# Fitting a nanobody to a sheet of mixed charges and aromatic rings

A binder at this site must cover a surface where charged and nonpolar side chains lie side by side. The target, a DUF4387 domain-containing protein from Pseudomonadota, presents β-strands bearing lysines, an arginine, acidic groups and aromatic rings, along with a helical phenylalanine. The problem is to bury the nonpolar parts without leaving the charges short of partners or water. All structures and changes in affinity described here come from computation, and none has been checked by experiment.

Target sequence: MKVLSEVAEVIRSKNAGPFVVTFDVFFKDRAEFEAVRAAGLVTRQAVCERYGVGDNALLGFEFYPFANALKFSIKREVSAGGPRDADAYGAQQHAPLLDMPALPD

Starting nanobody: EVQLQESGGGLVQAGGSLRLSCAASGSVSSIDSAGWYRQAPGKQREVVAVINPLDIKRYVDSVKGRFTISRDNAKNTVYLQMNSLKPEDTAVYYCNVELEDRPFQHEWGKGTLVTVSS

Backbone model:
Amino acid sequence: MKVLSEVAEVIRSKNAGPFVVTFDVFFKDRAEFEAVRAAGLVTRQAVCERYGVGDNALLGFEFYPFANALKFSIKREVSAGGPRDADAYGAQQHAPLLDMPALPD
Amino acid sequence: EVQLQESGGGLVQAGGSLRLSCAASGSVSSIDSAGWYRQAPGKQREVVAVINPLDIKRYVDSVKGRFTISRDNAKNTVYLQMNSLKPEDTAVYYCNVELEDRPFQHEWGKGTLVTVSS
């Protein structure tokens, strides 16, 4: 099992206004991008489960083949869902993605 | 509201160069990612080049080594430097941007015509 941090060149998060966070995953190359997409482990549902949010909080989730990238956005709720503590939201908003299963061995 | 204006298109002989610009105006926060697309007569619009928020750039194979995408976020402007132009590069070129505060909302320019004569 390879996790997302092992197949991504960069994983980042950035605020998109006061209540939305956007996440980008830039894969190392096209081969890793296609393998992760085909494996079906990194999905809308998996991201929602990882962050403890319902599907309606996920405002977009798209693979961009030409860019070897995945982008998704989550509606922020200060008191609800997601990884539980303030460190996840205060220090690194993308931390829950780092060990997310991405490829079977 | 955001408006994109391309400029720099025109008629050029094969082997020549053009520099396209795409300036964003209006309620512009900051450009997150951008791209250049082109559409030749009778064909579908195709991606030419993209640039992500980390300035990682990707090109379609037919333009690699000849075209360079870049941007100046202080001016909210995206560029495409086109060198060693070929007749098959003739198309209407469109810029596309995604702004940081409006994820998944792609803004398109109106296009600029590039004609490369033999």
């Amino acid at each position: 099992m390879k996790v997302l941090s092992e197949v991504a060149e960069v994983i980042r998060s950035k605020n998109a206004g006061p209540f939305v966070v956007t996440f980008d995953v830039f894969f190392k190359d096209r081969a890793e991008f296609e393998a992760v997409r085909a494996a079906g482990l990194v999905t809308r549902q998996a991201v929602c489960e990882r962050y403890g949010v319902g599907d309606n909080a996920l405002l977009g989730f798209e693979f961009y083949p030409f860019a070897n990238a995945l982008k998704f956005s989550i509606k922020r709720e200060v008191s609800a869902g997601g990884p539980r503590d303030a460190d996840a939201y205060g220090a690194q908003q993308h931390a829950p993605l780092l060990d997310m299963p991405a490829l079977p061995d | 509201e955001v408006q994109l204006q391309e400029s720099g298109g025109g008629l050029v002989q094969a082997g020549g160069s053009l520099r396209l610009s795409c300036a964003a105006s209006g309620s512009v926060s900051s450009i997150d990612s951008a791209g250049w697309y082109r559409q030749a007569p009778g064909k579908q619009r195709e991606v030419v080049a993209v640039i992500n928020p980390l300035d990682i750039k990707r090109y379609v194979d037919s333009v690699k080594g000849r075209f360079t995408i870049s941007r100046d976020n202080a001016k909210n402007t995206v560029y495409l430097q086109m060198n060693s132009l070929k007749p098959e590069d003739t198309a209407v070129y469109y810029c596309n941007v995604e702004l940081e505060d409006r994820p998944f909302q792609h803004e398109w320019g109106k296009g600029t015509l590039v004609t490369v004569s033999s």

Numbering runs sequentially along each chain and follows no antibody scheme. Every mutation is made in the nanobody, on the best design so far, called the parent.

## 1. L54V

Leu54 in CDR2 lies against the target's Val10, Arg12 and Phe26, and the mutation shortens it to valine. Predicted affinity rises, and this design becomes the parent. Val54 keeps only the contact with Phe26. Lost contacts hardly explain a gain, though a smaller side chain may let the loop settle more comfortably.

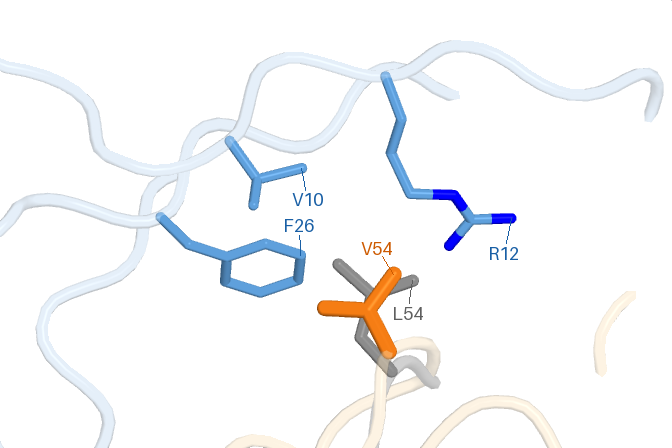
L54V beside target Val10, Arg12 and Phe26, with the old side chain gray, the new one orange and target residues blue. Each close-up shows one of several predicted models, with close polar atoms joined by dashes; the text goes by what most predictions agree on, which may be fewer bonds.

## 2. F104L

Phe104 in CDR3 rests on the target's Gly60, Glu62, Lys71 and Phe72. With leucine in its place, predicted affinity falls sharply. The complex no longer has a reliable modelled arrangement, so no new contacts can be assigned. Glycine leaves open space on a strand surface, and a flat ring probably covers it better than a branched side chain does.

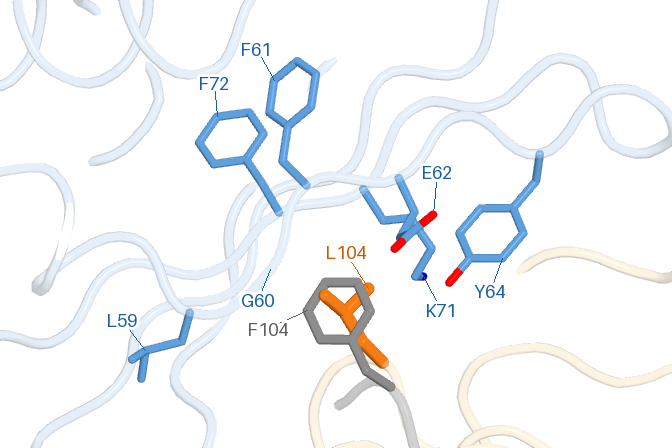
F104L with target Gly60, Glu62, Lys71, Phe72 and nearby residues.

## 3. F104I

Isoleucine now replaces the same ring over target Gly60 and its neighbours. The result is another large fall in predicted affinity, with no dependable docking geometry. Moving the branch closer to the backbone does not help, which suggests that hydrophobicity alone is insufficient here.

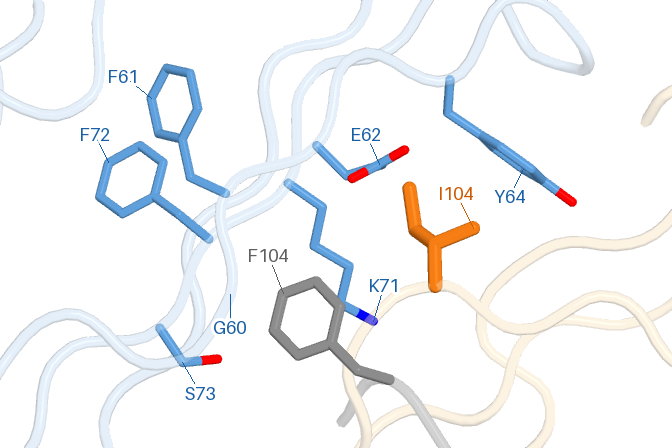
F104I among target residues including Gly60, Glu62, Lys71 and Phe72.

## 4. D32W

In the parent, CDR1's Asp32 forms salt bridges with target Arg12 and Lys71, while sitting near the like charge of target Asp24. Changing it to tryptophan makes predicted affinity fall steeply. The indole lies against target Lys14, Thr22 and Asp24, and the nanobody's Glu98 picks up a salt bridge to Lys71. Relief from repulsion apparently cannot repay the loss of the aspartate's ion pairs and the crowding of polar groups by a large ring.

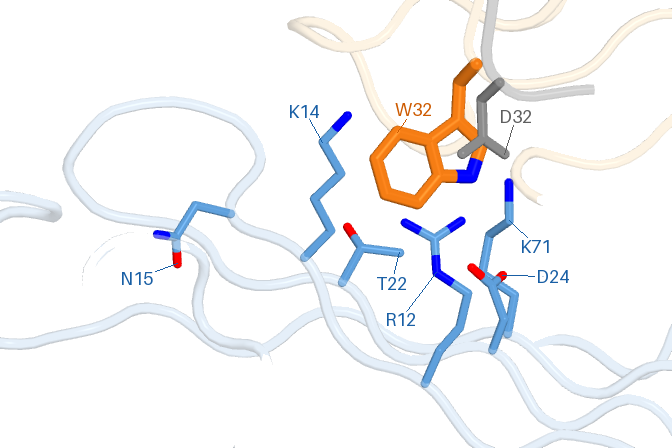
D32W with target Arg12, Lys14, Thr22, Asp24 and Lys71.

## 5. F104Y

This mutation adds a hydroxyl to the Phe104 ring, which contacts target Gly60, Glu62, Lys71 and Phe72. Predicted affinity falls, though less than with leucine or isoleucine. Tyr104 retains those contacts and hydrogen-bonds to the target's Ser73 and to the backbone of Phe72 and Ser73. Meanwhile the nanobody's Glu98 loses its packing against Lys71. The new bonds may not cover the cost of stripping water from the hydroxyl and adjusting the loop.

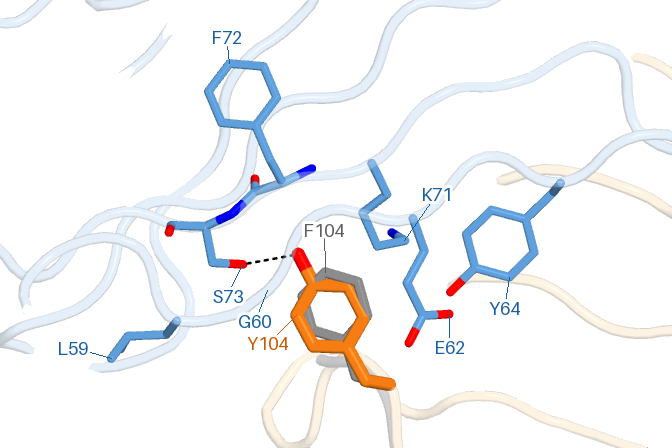
F104Y with target Gly60, Glu62, Lys71, Phe72 and Ser73.

## 6. I56V

Ile56 in CDR2 only grazes the target's Glu9, Val10 and Phe26. When it is trimmed to valine, predicted affinity falls. Val56 makes no persistent contact with the target, so even the light touch of the longer side chain seems to be worth something.

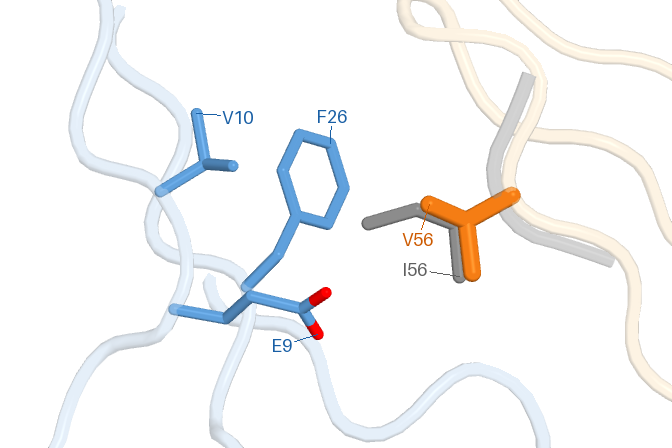
I56V near target Glu9, Val10 and Phe26.

## 7. P103S

Pro103 in CDR3, which sits against target Ala16, becomes serine. Predicted affinity falls by a wide margin. Ser103 hydrogen-bonds to target Thr22 but gives up the Ala16 contact. Proline also restrains the backbone, and it may hold the neighbouring Phe104 in position in a way serine cannot.

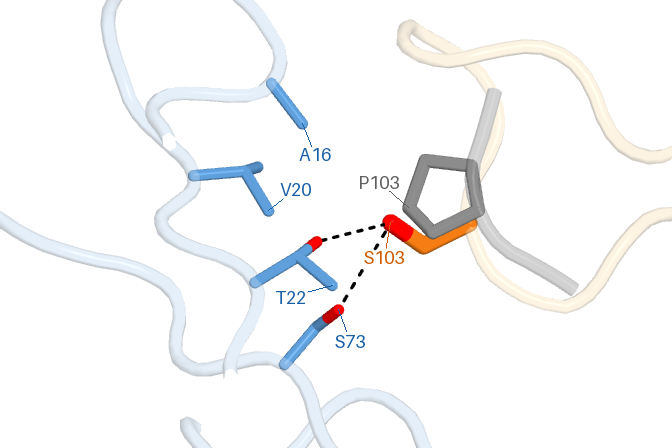
P103S with target Ala16, Val20, Thr22 and Ser73.

## 8. F104A

Alanine removes the ring that Phe104 lays across target Gly60, Glu62, Lys71 and Phe72. There is a large fall in predicted affinity, and the nanobody's placement becomes uncertain. A methyl group presumably leaves most of this patch uncovered, supporting the view that the ring anchors CDR3.

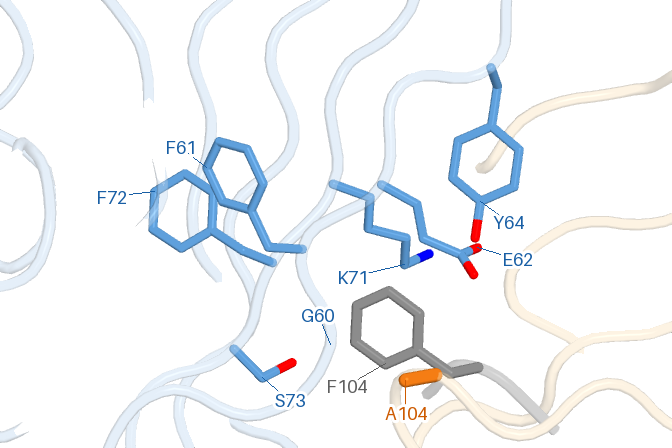
F104A with target Gly60, Glu62, Lys71, Phe72 and their neighbours.

## 9. D101Y

Asp101 in CDR3 makes only glancing contact with target Ala16 and is changed to tyrosine. Predicted affinity is essentially unchanged, and the parent is kept. Tyr101 does settle against Ala16, but a ring meeting so small a side chain probably buries too little to matter.

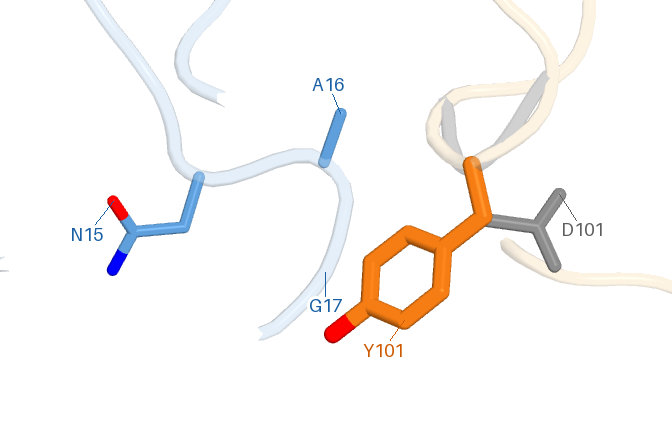
D101Y beside target Asn15, Ala16 and Gly17.

## 10. E98D

Glu98 in CDR3 lies along target Lys71, and aspartate keeps its charge on a shorter arm. Predicted affinity falls. Asp98 scarcely reaches the lysine, and a new contact between the nanobody's His106 and target Tyr64 does not compensate. Reach appears to matter here as well as charge.

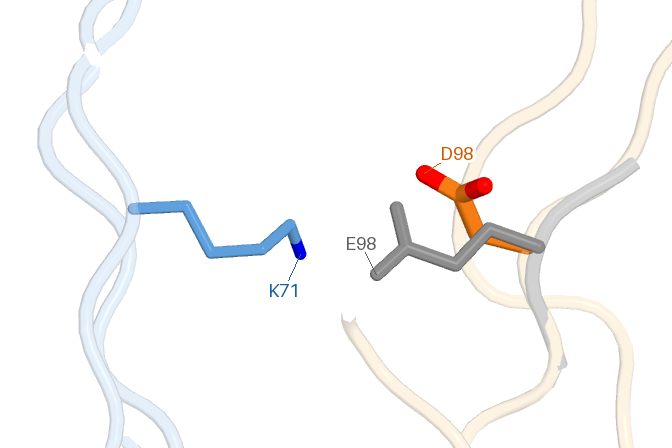
E98D with target Lys71.

## 11. F104M

Methionine offers a long, flexible substitute for the ring on target Gly60, Glu62, Lys71 and Phe72. Predicted affinity falls, less severely than with the other aliphatic replacements. Met104 contacts Gly60, Phe61, Glu62 and Lys71, but not Phe72. Elsewhere the nanobody's Glu98 gains a salt bridge to Lys71, its Pro103 meets target Thr22, and its Val54 leaves target Phe26. An unbranched chain can probably follow the surface well enough to imitate part of the ring.

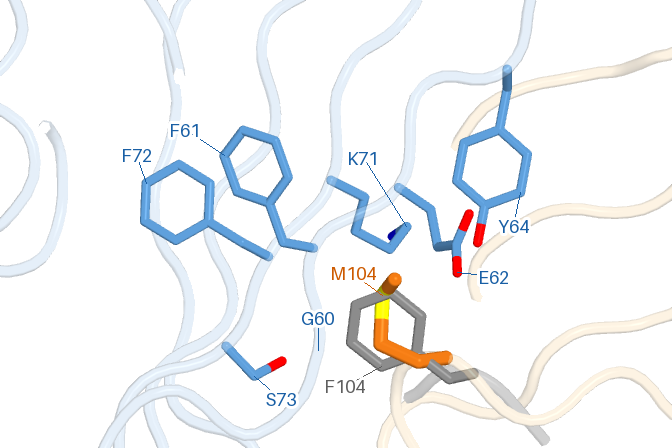
F104M with target Gly60, Phe61, Glu62, Lys71 and Phe72.

## 12. P103F

Phenylalanine replaces Pro103, the nanobody's contact with target Ala16. Predicted affinity falls heavily, and no well-defined complex emerges. Both a small polar residue and a large nonpolar one have now fared badly here, pointing to proline's compact shape and backbone restraint as the likely requirement.

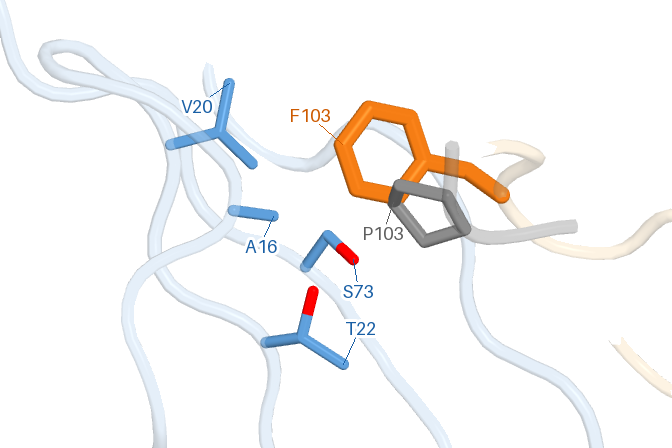
P103F with target Ala16, Val20, Thr22 and Ser73.

## 13. Y59I

Tyr59 in CDR2 just brushes the target's helical Phe66. With isoleucine there, predicted affinity holds about level, so the parent stands. Ile59 touches Phe66 just as lightly, suggesting that this position contributes little with either side chain.

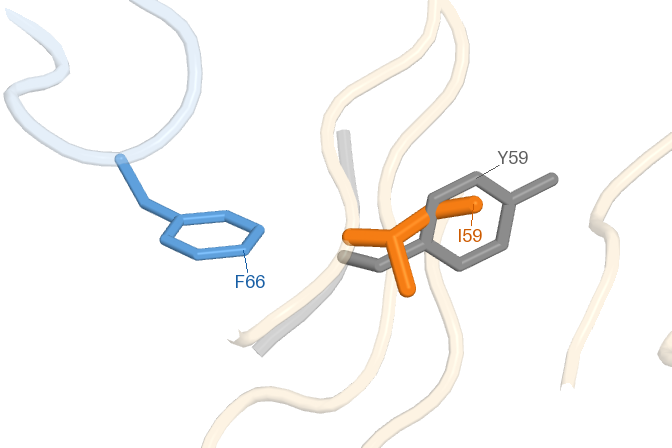
Y59I near target Phe66.

## 14. N52W

Asn52 in CDR2 contacts target Phe26 and is enlarged to tryptophan. Predicted affinity rises, making this design, with Val54 and Trp52, the new parent. The indole keeps Phe26 and extends to target Tyr64, Ala67, Ala69 and Lys71. The nanobody's Glu98 gains a salt bridge to Lys71 and its Pro103 meets target Ser73, while its Val50 loses contact with Ala67. The likely benefit is that the ring fills a largely nonpolar space between strands and helix that asparagine left open.

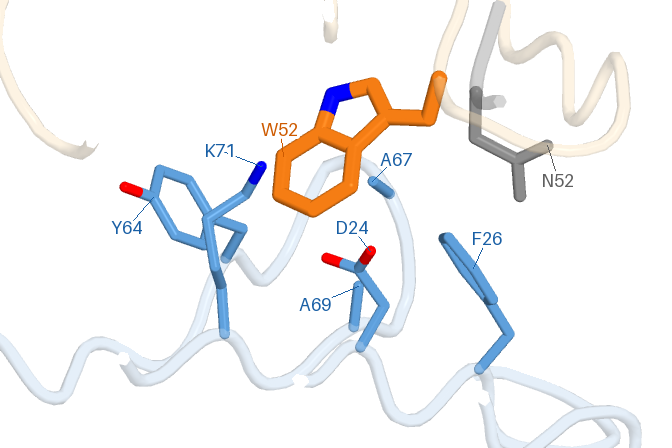
N52W with target Phe26, Tyr64, Ala67, Ala69 and Lys71.

## 15. F104N

In the new parent, Phe104 touches target Ser73 as well as Gly60, Glu62, Lys71 and Phe72. Substituting asparagine brings a steep fall in predicted affinity. Asn104 hydrogen-bonds to the backbone of target Leu59 but packs only against Gly60, and the salt bridge from the nanobody's Glu98 to Lys71 disappears. A backbone hydrogen bond seems a poor exchange for broad nonpolar coverage.

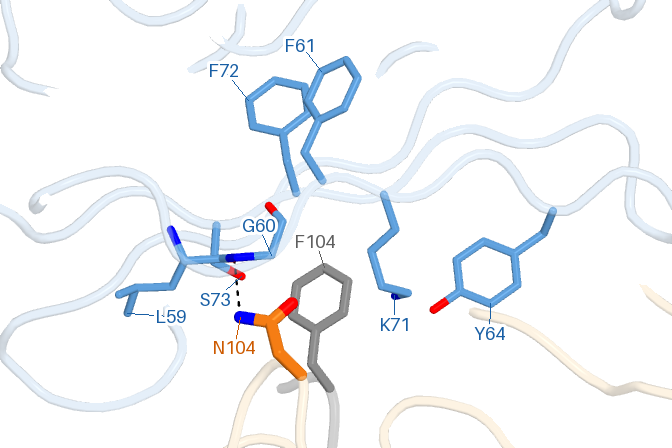
F104N with target Leu59, Gly60, Lys71, Phe72 and Ser73.

## 16. R58L

Arg58 in CDR2 lies against Phe66 and Ala67 of the target helix, and here it becomes leucine. Predicted affinity falls a long way. Leu58 touches the same residues, so its own contacts do not explain the result. However, the nanobody's Val60 loses Phe66 and its Glu98 no longer packs against target Lys71. Arginine's length or charge may help set the angle of the whole binder.

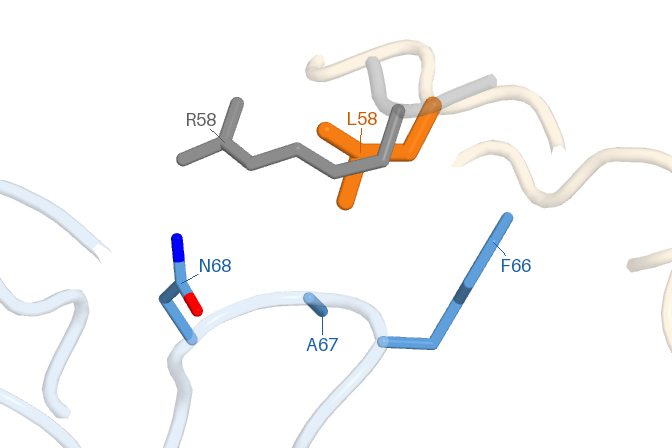
R58L with target Phe66, Ala67 and Asn68.

## 17. F104E

Glutamate puts a negative charge where Phe104 covers target Gly60, Glu62, Lys71, Phe72 and Ser73. Predicted affinity falls drastically, and the model offers no trustworthy binding geometry. Although Lys71 is close, a carboxylate would probably be costly to bury and could be repelled by Glu62, on top of the loss of the ring.

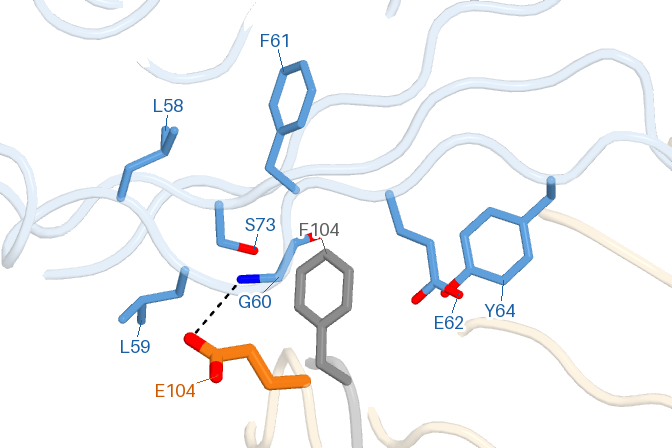
F104E with target Gly60, Glu62, Ser73 and surrounding residues.

## 18. P53Y

Pro53 in CDR2 rests against target Arg12 and is replaced by tyrosine. Predicted affinity falls. Tyr53 contacts target Arg12, Lys14, Asp24 and Phe26 and hydrogen-bonds to Asp24, but the adjacent Trp52 loses its contacts with target Ala69 and Lys71. The new ring, or the freer backbone, seems to gain its contacts by unseating a more useful neighbour.

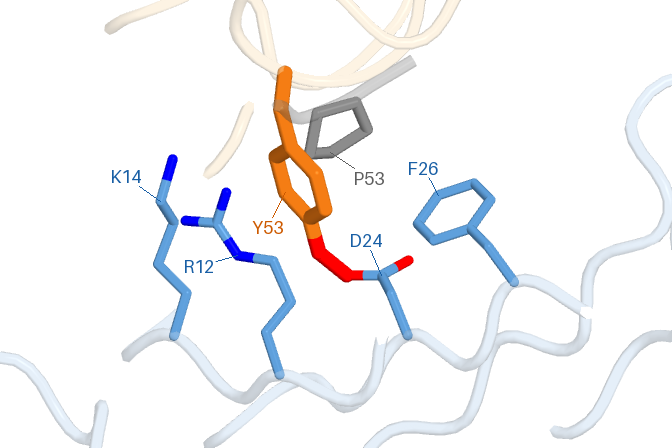
P53Y with target Arg12, Lys14, Asp24 and Phe26.

## 19. V50E

Val50 in CDR2 sits against target Phe66, and the mutation makes it glutamate. Predicted affinity rises, and the change is kept. Glu50 still contacts Phe66, and the nanobody's Arg58 now hydrogen-bonds to the backbone of target Ala67. The nanobody's Trp52 loses target Ala69, and its Val60 loses Phe66. Glu50 forms no salt bridge with the target, so its benefit may be indirect, perhaps through orienting Arg58.

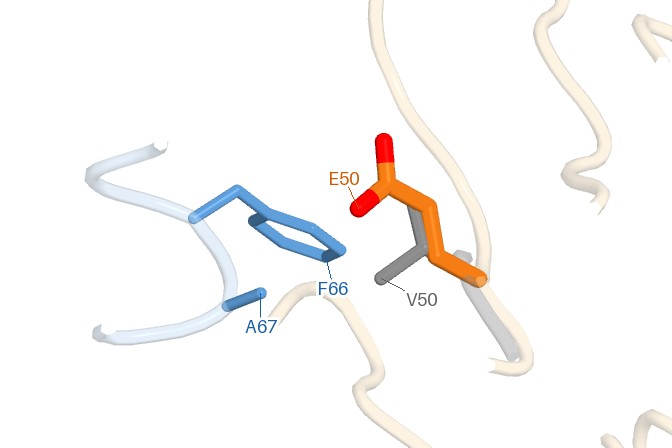
V50E with target Phe66 and Ala67.

## The resulting nanobody

The best design overall combines L54V, N52W and V50E, all in CDR2. Its predicted affinity is far above that of the starting nanobody, and its interface is modelled with confidence.

Final nanobody: EVQLQESGGGLVQAGGSLRLSCAASGSVSSIDSAGWYRQAPGKQREVVAEIWPVDIKRYVDSVKGRFTISRDNAKNTVYLQMNSLKPEDTAVYYCNVELEDRPFQHEWGKGTLVTVSS

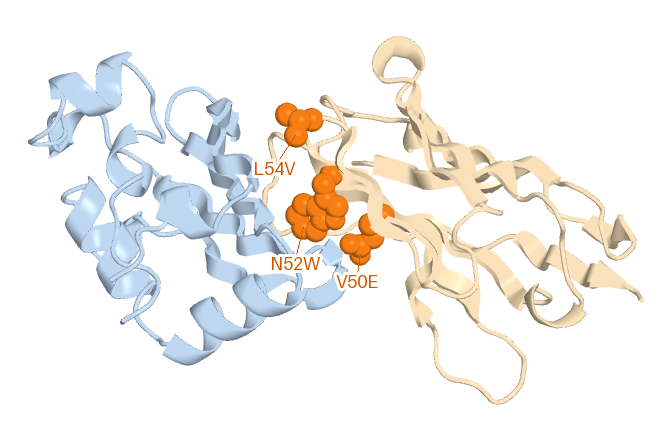
The final complex, with the target pale blue, the nanobody pale orange and side chains that differ from the start shown as orange spheres.

## What this target wants from a binder

The predictions favor two aromatic anchors on the nanobody. Phe104 covers the strand surface around target Gly60, Glu62, Lys71 and Phe72, and every replacement tried lowers predicted affinity, with tyrosine and methionine costing least. Trp52 spans target Phe26, Tyr64, Ala67 and Lys71. Next to these anchors, prolines at 53 and 103 are preferred, probably because they keep the rings seated.

Around the anchors, the models favor acidic side chains that reach the target's lysines. Asp32 and Glu98 pair with Lys71, where position 98 needs glutamate's length, and Glu100, which was never varied, pairs with Lys14. At the target helix, the preferred combination is Glu50 with Arg58, both against Phe66 and with the arginine bonded to the Ala67 backbone, while framework Val47 also contacts Phe66. Near target Phe26, valine is favored over leucine at nanobody position 54, but isoleucine over valine at 56. Positions 59 and 101 tolerate the substitutions tried.

The predictions argue against shrinking the ring at 104 or making it polar, against bulky rings at 32, 53 or 103, and against trading Arg58 for leucine. They also caution against adding hydrogen bonds for their own sake: on this surface, a new bond that comes with lost or disturbed packing repeatedly leaves predicted affinity lower.